# A minibinder against a Cellvibrionaceae dehydrogenase

The target is a Cellvibrionaceae dehydrogenase, or possibly one domain of it: MSTSYFQFHQTLLQNLYQFTDQTLDASHRTEEDQELMAQLKLLCDSEVIDEDFIATGQRALCKIVAAYPHIAPQTPRDLFWLFGGDCLHYMPDEEIAKYQSLDELRFDAEQNNTDFDYEGERGKAFGLH

The starting design is an 80-residue minibinder: MSEEEREERERRERSEVYEELLEEIYEAFEEAESDEELEAIEEALKILIAAAKSHGDRKFYKKFRHALYFVRRERKERAQ

Structure prediction before any mutation:
């Protein structure tokens, strides 16, 4: 029923990894391509959100925006918010405001020890009904 | 000096303060030996998050949120 914050983002990361793998020509991958694939794999294999996870995600997403125009449009905005840092430079203010409000709701639920349906609340915040 | 230039200078000065506070937070977190110390760090982060939210300092809002998440996870792990 409820979708955990971590599970929601792991699904997005898995999809991004698969899309990137399908988009990059396996027989002609550069060293940069292989580094991106390795970073995305590390993110997908992570079981916790820790400092290394955040740093790796920031590097991977910024690389995608800078060097992979065929992948960048398929990168969910949720991941830019999740990783933060320089990733926020690619987000309009209105979008950031919505994600920040969603974070406030999630924080309130955590303080009250209540389950939080992240995907459901996200749908409400972005009007996805 | 224009109002826009004053506001930009103040934002830069706040960012420098935020960076210093964030460094102190991570140092205190690394050194914390008791749950009481971790609780104090969590309360400080809540204050910083409110301040960043109030000023629209979005990058630091998120940085403090990340730190708070790490501190809360550590508190839960030690309680087990």
């Amino acid at each position: 029923m409820s979708t955990s914050y971590f599970q929601f983002h792991q699904t997005l990361l898995q999809n991004l990894y698969q899309f990137t793998d399908q988009t990059l020509d396996a027989s002609h991958r550069t060293e940069e391509d292989q580094e991106l694939m390795a970073q995305l794999k590390l993110l997908c294999d992570s079981e916790v959100i820790d400092e290394d996870f955040i740093a790796t995600g920031q590097r991977a997403l910024c690389k995608i925006v800078a060097a992979y125009p065929h992948i960048a449009p398929q990168t969910p905005r949720d991941l830019f918010w999740l990783f933060g840092g320089d990733c926020l430079h690619y987000m309009p203010d209105e979008e950031i405001a919505k994600y920040q409000s969603l974070d406030e709701l999630r924080f309130d639920a955590e303080q009250n020890n209540t389950d939080f349906d992240y995907e459901g609340e996200r749908g409400k915040a972005f009007g996805l009904h | 000096m224009s109002e826009e230039e004053r506001e930009e200078r103040e934002r830069r000065e706040r960012s420098e303060v935020y960076e210093e506070l964030l460094e102190e937070i991570y140092e205190a977190f690394e050194e914390a030996e008791s749950d009481e110390e971790l609780e104090a760090i969590e309360e400080a982060l809540k204050i910083l998050i409110a301040a960043a939210k109030s000023h629209g300092d979005r990058k630091f809002y998120k940085k403090f949120r990340h730190a708070l998440y790490f501190v809360r996870r550590e508190r839960k792990e030690r309680a087990q």

All structures and binding outcomes here are predictions, with no measurements behind them.

The binder lays its third helix across an acidic surface broken by nonpolar patches. Its Arg58, Lys59, Lys62 and Arg65 form salt bridges with the target's Asp93, Asp86, Asp103 and Glu104, respectively, and Lys53 reaches that same glutamate from the second helix. Binder Tyr61 rests against target Trp81, while His66, Tyr69, Phe70 and Arg73 cover the area around target Ile49, Ile54 and Phe83.

## Methionine in place of Tyr61, lysine in place of Arg73

This pair of swaps is likely a severe setback. Tyr61 had rested on target Trp81 and Gln100 and hydrogen-bonded to target Glu104, while Arg73 had bonded to the backbone of target Ile49. The candidate cannot be placed reliably, and neither swap can be blamed alone.

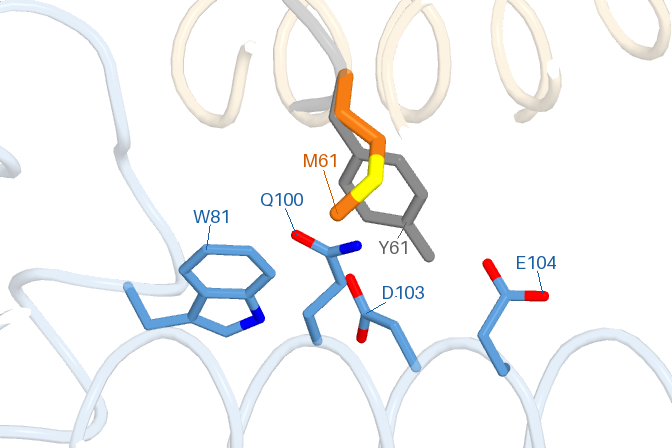
Methionine (orange) in place of Tyr61 (gray), overlaid on the earlier pose, with target Trp81, Gln100 and Glu104 (blue). Throughout, dashed lines are the polar contacts of just the one model drawn; the text follows the consensus of the predictions, so the two can differ.

## Asparagine in place of Arg65

Compared with the starting design, this swap produces far looser predicted binding. Asparagine still touches target Phe107 but gives up the salt bridge to target Glu104, with which binder Tyr61 also loses contact. A short polar group may cover this site poorly.

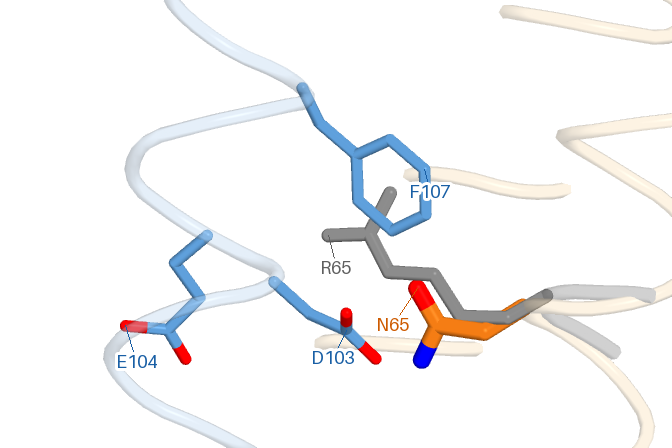
Asparagine in place of Arg65, beside target Glu104 and Phe107.

## Tyrosine in place of Lys62

Introduced into the starting design, tyrosine produces a large loss in computed binding. Lysine had laid its carbon chain against the target's Trp81 and Leu82 and its charge against target Asp103. A bulky neutral ring presumably cannot do both, and no dependable pose emerges.

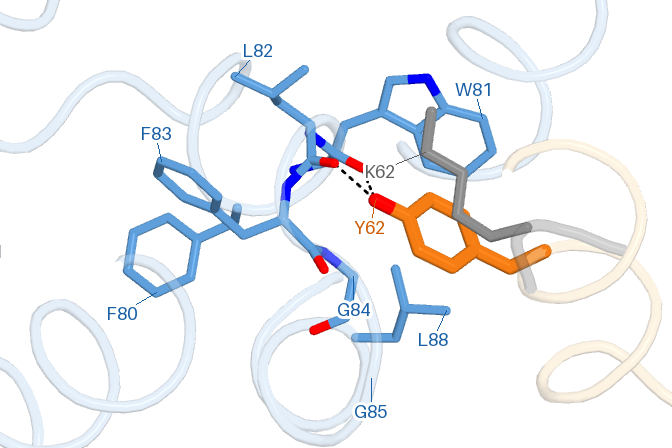
Tyrosine in place of Lys62, near target Trp81 and Leu82.

## Valine in place of Lys59

Valine presumably makes the binder superior to the starting design. It forfeits the salt bridge to target Asp86 and only grazes target Gly85 and Leu88. The benefit may lie elsewhere, as Tyr61 gains a hydrogen bond to the target's Gln100 backbone and Arg72 meets target Phe107, although Arg65 loses its salt bridge. Val59 is carried forward.

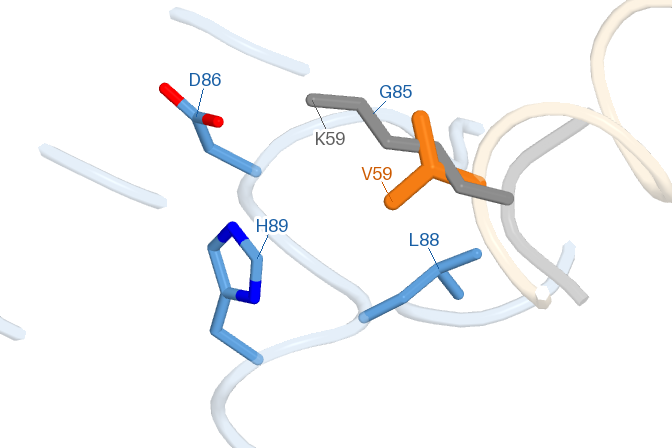
Valine in place of Lys59, with target Gly85, Asp86 and Leu88.

## Leucine in place of Arg58

With leucine, modelled binding comes out much weaker than for the best design so far. It nestles against the target's Trp81, Leu88 and Ile96, but this apparently cannot repay the loss of arginine's salt bridge to target Asp93 and hydrogen bond to the target's Met91 backbone.

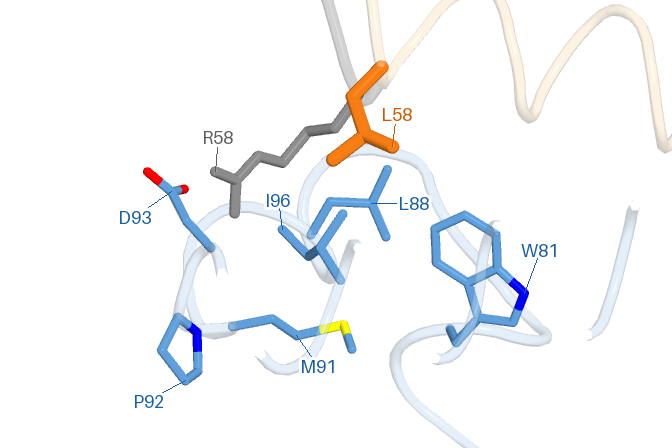
Leucine in place of Arg58, with target Met91, Asp93 and Ile96.

## Asparagine in place of Lys53

In this binder, asparagine is predicted to impair binding. A salt bridge to target Glu104 gives way to a hydrogen bond with target Gln100, probably a poor exchange on so acidic a surface.

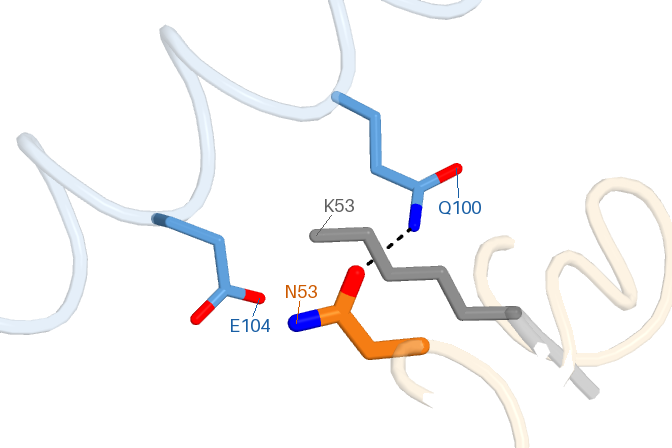
Asparagine in place of Lys53, beside target Gln100 and Glu104.

## Glutamine in place of Lys46

This swap is likely a setback. Both side chains merely brush target Gln111, so local contacts do not explain the result. Farther off, Tyr61 loses its bond to the target's Gln100 backbone, while Arg65 regains its salt bridge.

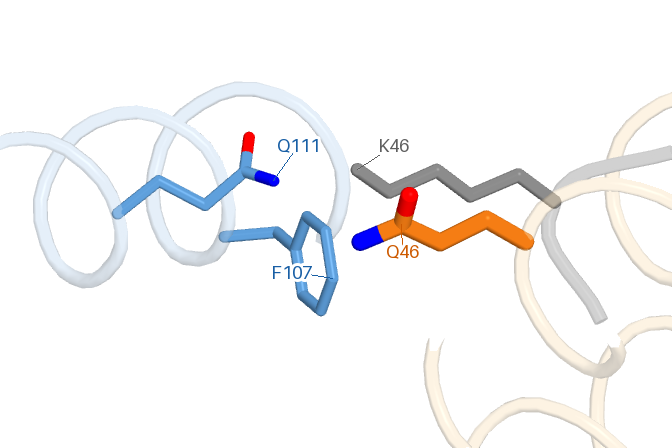
Glutamine in place of Lys46, near target Phe107 and Gln111.

## Phenylalanine in place of Lys62

Compared with the best design so far, phenylalanine produces far looser predicted binding. As with tyrosine, the candidate finds no convincing placement. Both rings remove the charge that paired with target Asp103, and both may be too wide for the space beside target Trp81.

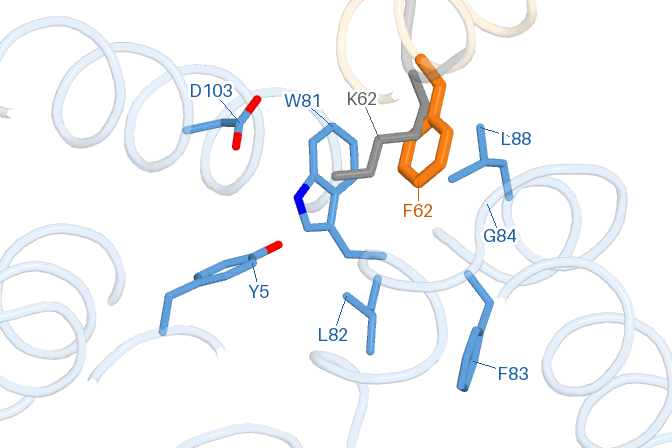
Phenylalanine in place of Lys62, with target Trp81, Leu82 and Asp103.

## Arginine in place of Tyr61

Introduced into the best design so far, arginine produces a steep loss in computed binding. It forms a salt bridge with target Glu104 but abandons tyrosine's contacts with target Trp81 and Gln100. The ring's fit seems to matter more here than complementary charge.

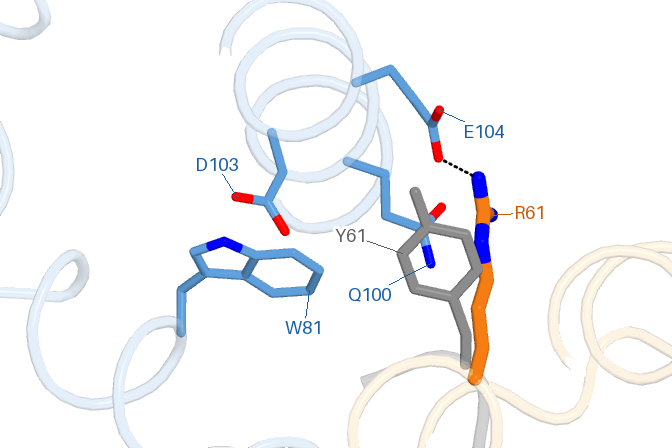
Arginine in place of Tyr61, with target Trp81, Gln100 and Glu104.

## Methionine in place of Arg65

Methionine is expected to make the binder superior to the best design so far. By this stage Arg65 lies against the target's Asp103, Glu104 and Phe107 without a salt bridge, and methionine keeps the first and last of these contacts. A nonpolar chain plausibly suits the phenyl ring better than either arginine or asparagine does. Met65 is retained alongside Val59.

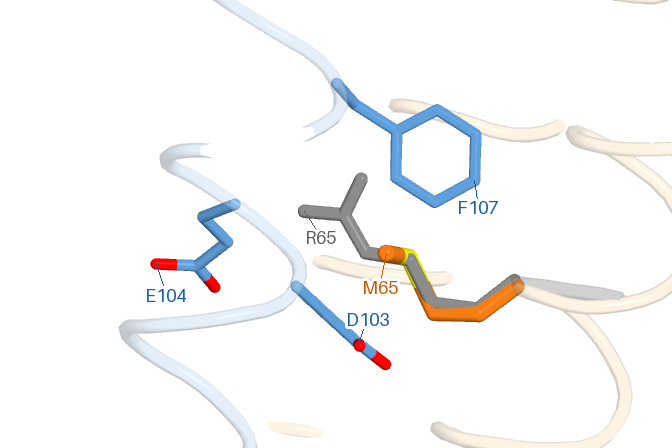
Methionine in place of Arg65, beside target Asp103 and Phe107.

## Valine in place of Glu20

With valine, predicted binding comes out about equal to that of the best design so far. Neither residue at this first-helix position makes lasting contact with the target, and the swap is not kept.

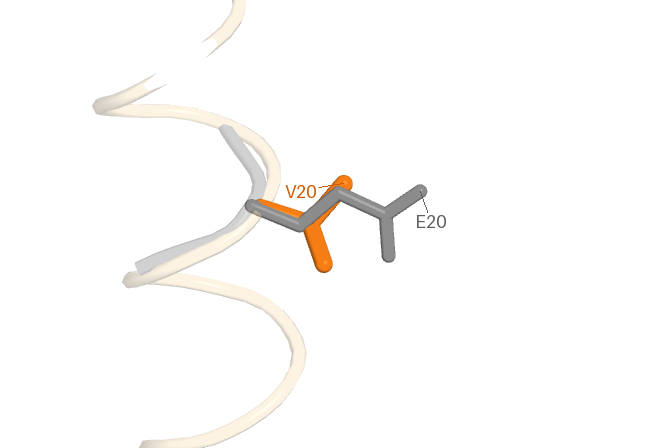
Valine in place of Glu20, with no target residue close enough to show.

## Glycine in place of Lys53

Glycine sharply impairs modelled binding. The salt bridge to target Glu104 disappears, and binder Arg58 and Tyr61 lose their hydrogen bonds to the target backbone. Glycine may also loosen the second helix, which would help explain why it costs more than asparagine.

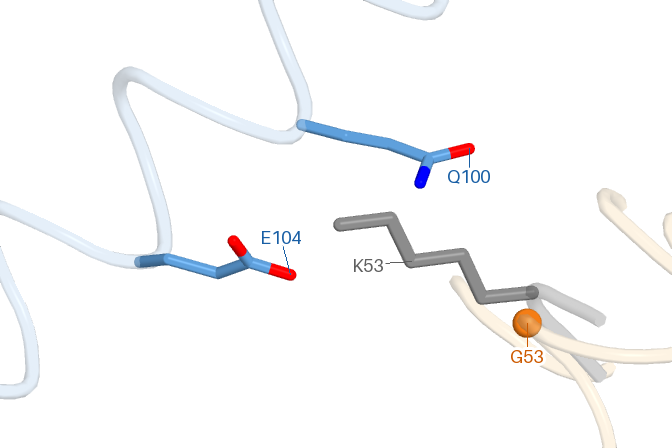
Glycine in place of Lys53, near target Gln100 and Glu104.

## Tyrosine in place of Arg73

Tyrosine here is likely a step backward. The ring meets target Val48 but drops arginine's hydrogen bond to the target's Ile49 backbone. Binder Arg58 also loses its backbone bonds, so the cost may be spread along the helix.

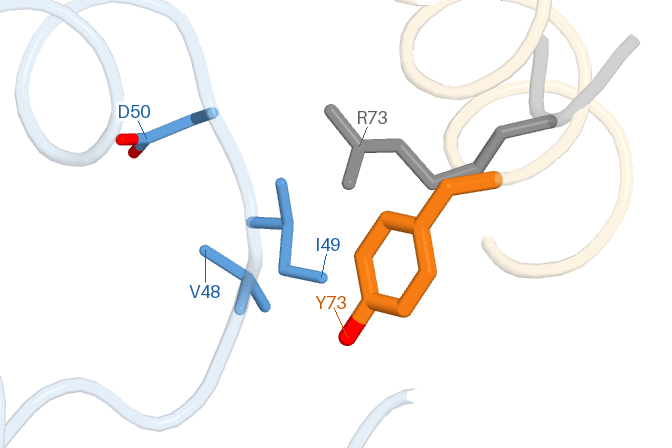
Tyrosine in place of Arg73, beside target Val48 and Ile49.

## Arginine in place of Lys53

Set against the best design so far, arginine produces looser computed binding. It preserves the salt bridge to target Glu104, so charge alone cannot account for the decline. The loss of a hydrogen bond between binder Arg58 and the target's Leu88 backbone may contribute.

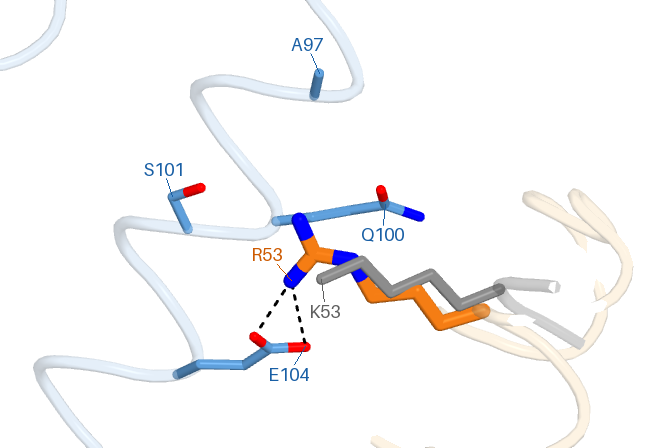
Arginine in place of Lys53, with target Gln100 and Glu104.

## Lysine in place of Gly56, glutamate in place of Tyr69

Introduced together, these swaps produce a gain in predicted binding. Tyr69 had leaned on target Ile49 and Phe107. Glutamate keeps the latter contact and forms a salt bridge with target Arg106, perhaps offsetting that residue's repulsion of binder Lys62, which now also hydrogen-bonds to target Tyr5. Loop position 56 makes no sustained target contact before or after, but neither swap is tested alone, so the credit cannot be divided. Both are carried forward.

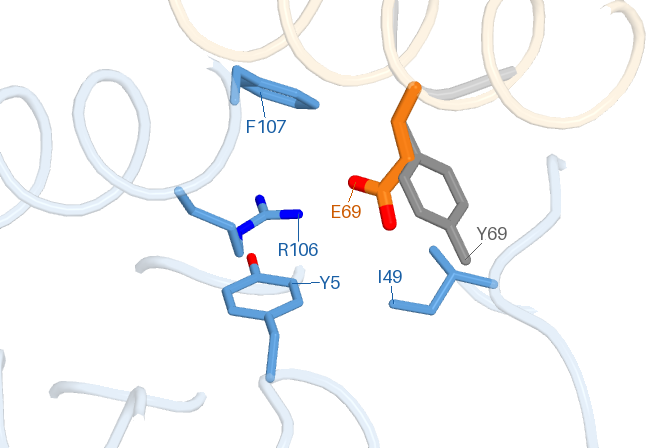
Glutamate in place of Tyr69, with target Ile49, Arg106 and Phe107.

## Glutamine in place of Tyr61, leucine in place of Phe70

This pair presumably makes the binder far inferior to the best design so far. Glutamine hydrogen-bonds to target Gln100 but loses target Trp81 and Glu104. Where phenylalanine had spanned the target's Ile49, Asp50, Glu51 and Ile54, leucine touches only the aspartate. Losing either broad ring could contribute.

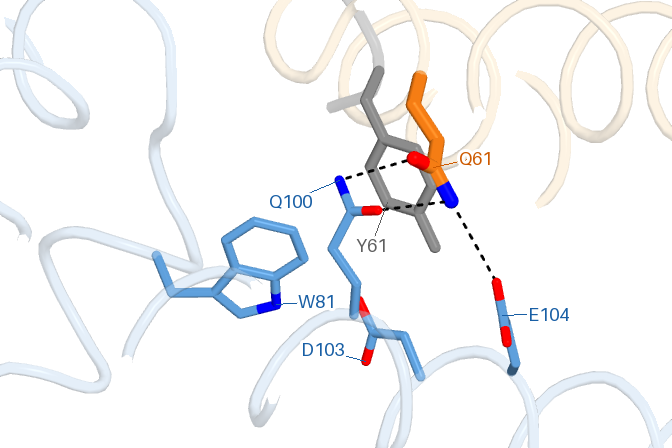
Glutamine in place of Tyr61, with target Trp81, Gln100 and Glu104.

## Lysine in place of Arg72

With lysine, modelled binding comes out level with the best design so far. It lies against target Phe107 and Glu110, without arginine's backbone hydrogen bond to the former or salt bridge to the latter. Those bonds appear dispensable, though Arg72 stays.

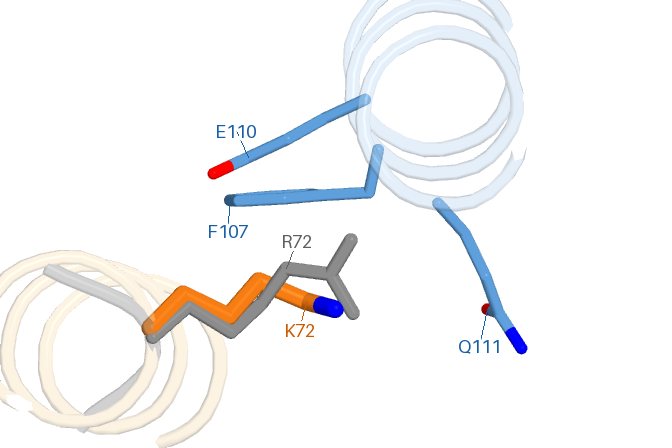
Lysine in place of Arg72, beside target Phe107 and Glu110.

## Glutamate in place of Arg72

This charge reversal has no appreciable effect on predicted binding. Glutamate still contacts target Phe107, and new hydrogen bonds from it and binder Glu42 to target Gln111 may balance the repulsion from target Glu110. The swap is not adopted.

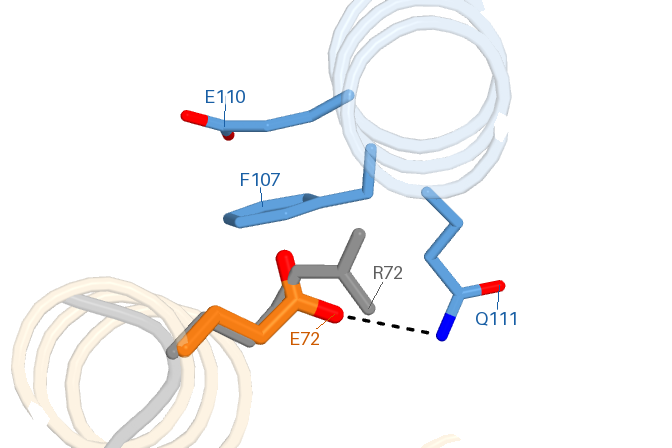
Glutamate in place of Arg72, with target Phe107, Glu110 and Gln111.

## Isoleucine in place of Met65

Isoleucine is likely a wash. It touches target Asp103 and Phe107 just as methionine does, suggesting that nonpolar character counts for more here than exact shape. Met65 remains.

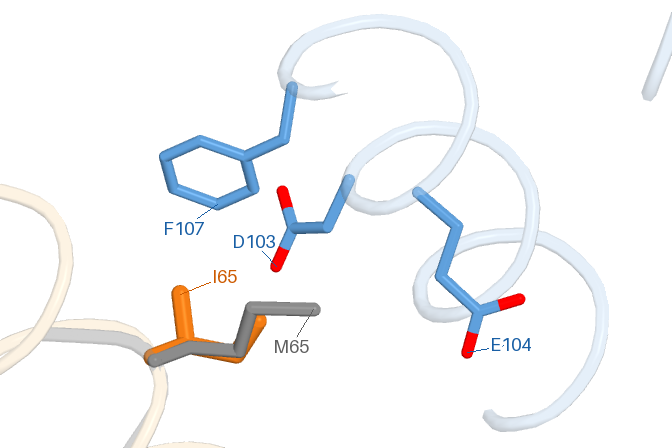
Isoleucine in place of Met65, beside target Asp103 and Phe107.

## The final design and what the target favors

The best design overall carries Lys56, Val59, Met65 and Glu69, and is predicted to bind far better than the start: MSEEEREERERRERSEVYEELLEEIYEAFEEAESDEELEAIEEALKILIAAAKSHKDRVFYKKFMHALEFVRRERKERAQ

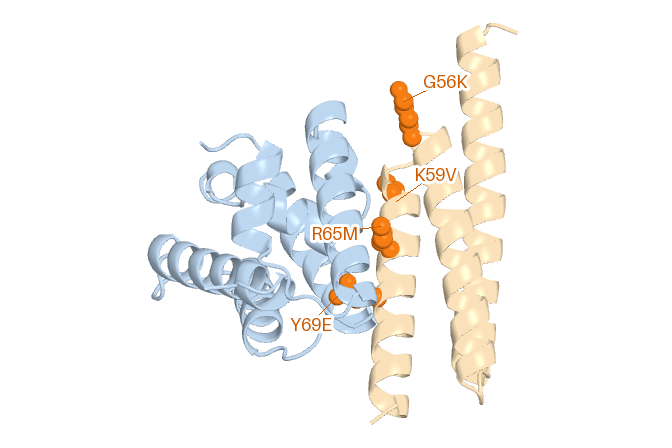
The final complex, with the target pale blue, the binder pale orange and the changed side chains as orange spheres.

The predictions favor a helix that meets the target's acids with particular basic side chains: Arg58 for target Asp93 and Lys62 for target Asp103, supported from the neighboring helix by Lys53 for target Glu104. Among them sits Tyr61, combining ring contact on target Trp81 with hydrogen bonding. Farther along, Arg73 holds the target backbone, while His66 and Phe70, neither varied alone, cover the patch around target Ile54.

Positive charge is not preferred everywhere. The predictions favor valine at binder position 59 and methionine or isoleucine at 65, against target Phe107. They also favor glutamate at 69, facing target Arg106, at least in company with Lys56. Binder positions 20 and 72 tolerate the swaps tried.

The changes to avoid in the binder, by the same predictions, are an aromatic ring at 62, loss of the ring at 61, leucine at 58, a short polar residue at 65, tyrosine at 73, glutamine at 46, and replacement of Lys53, even by arginine.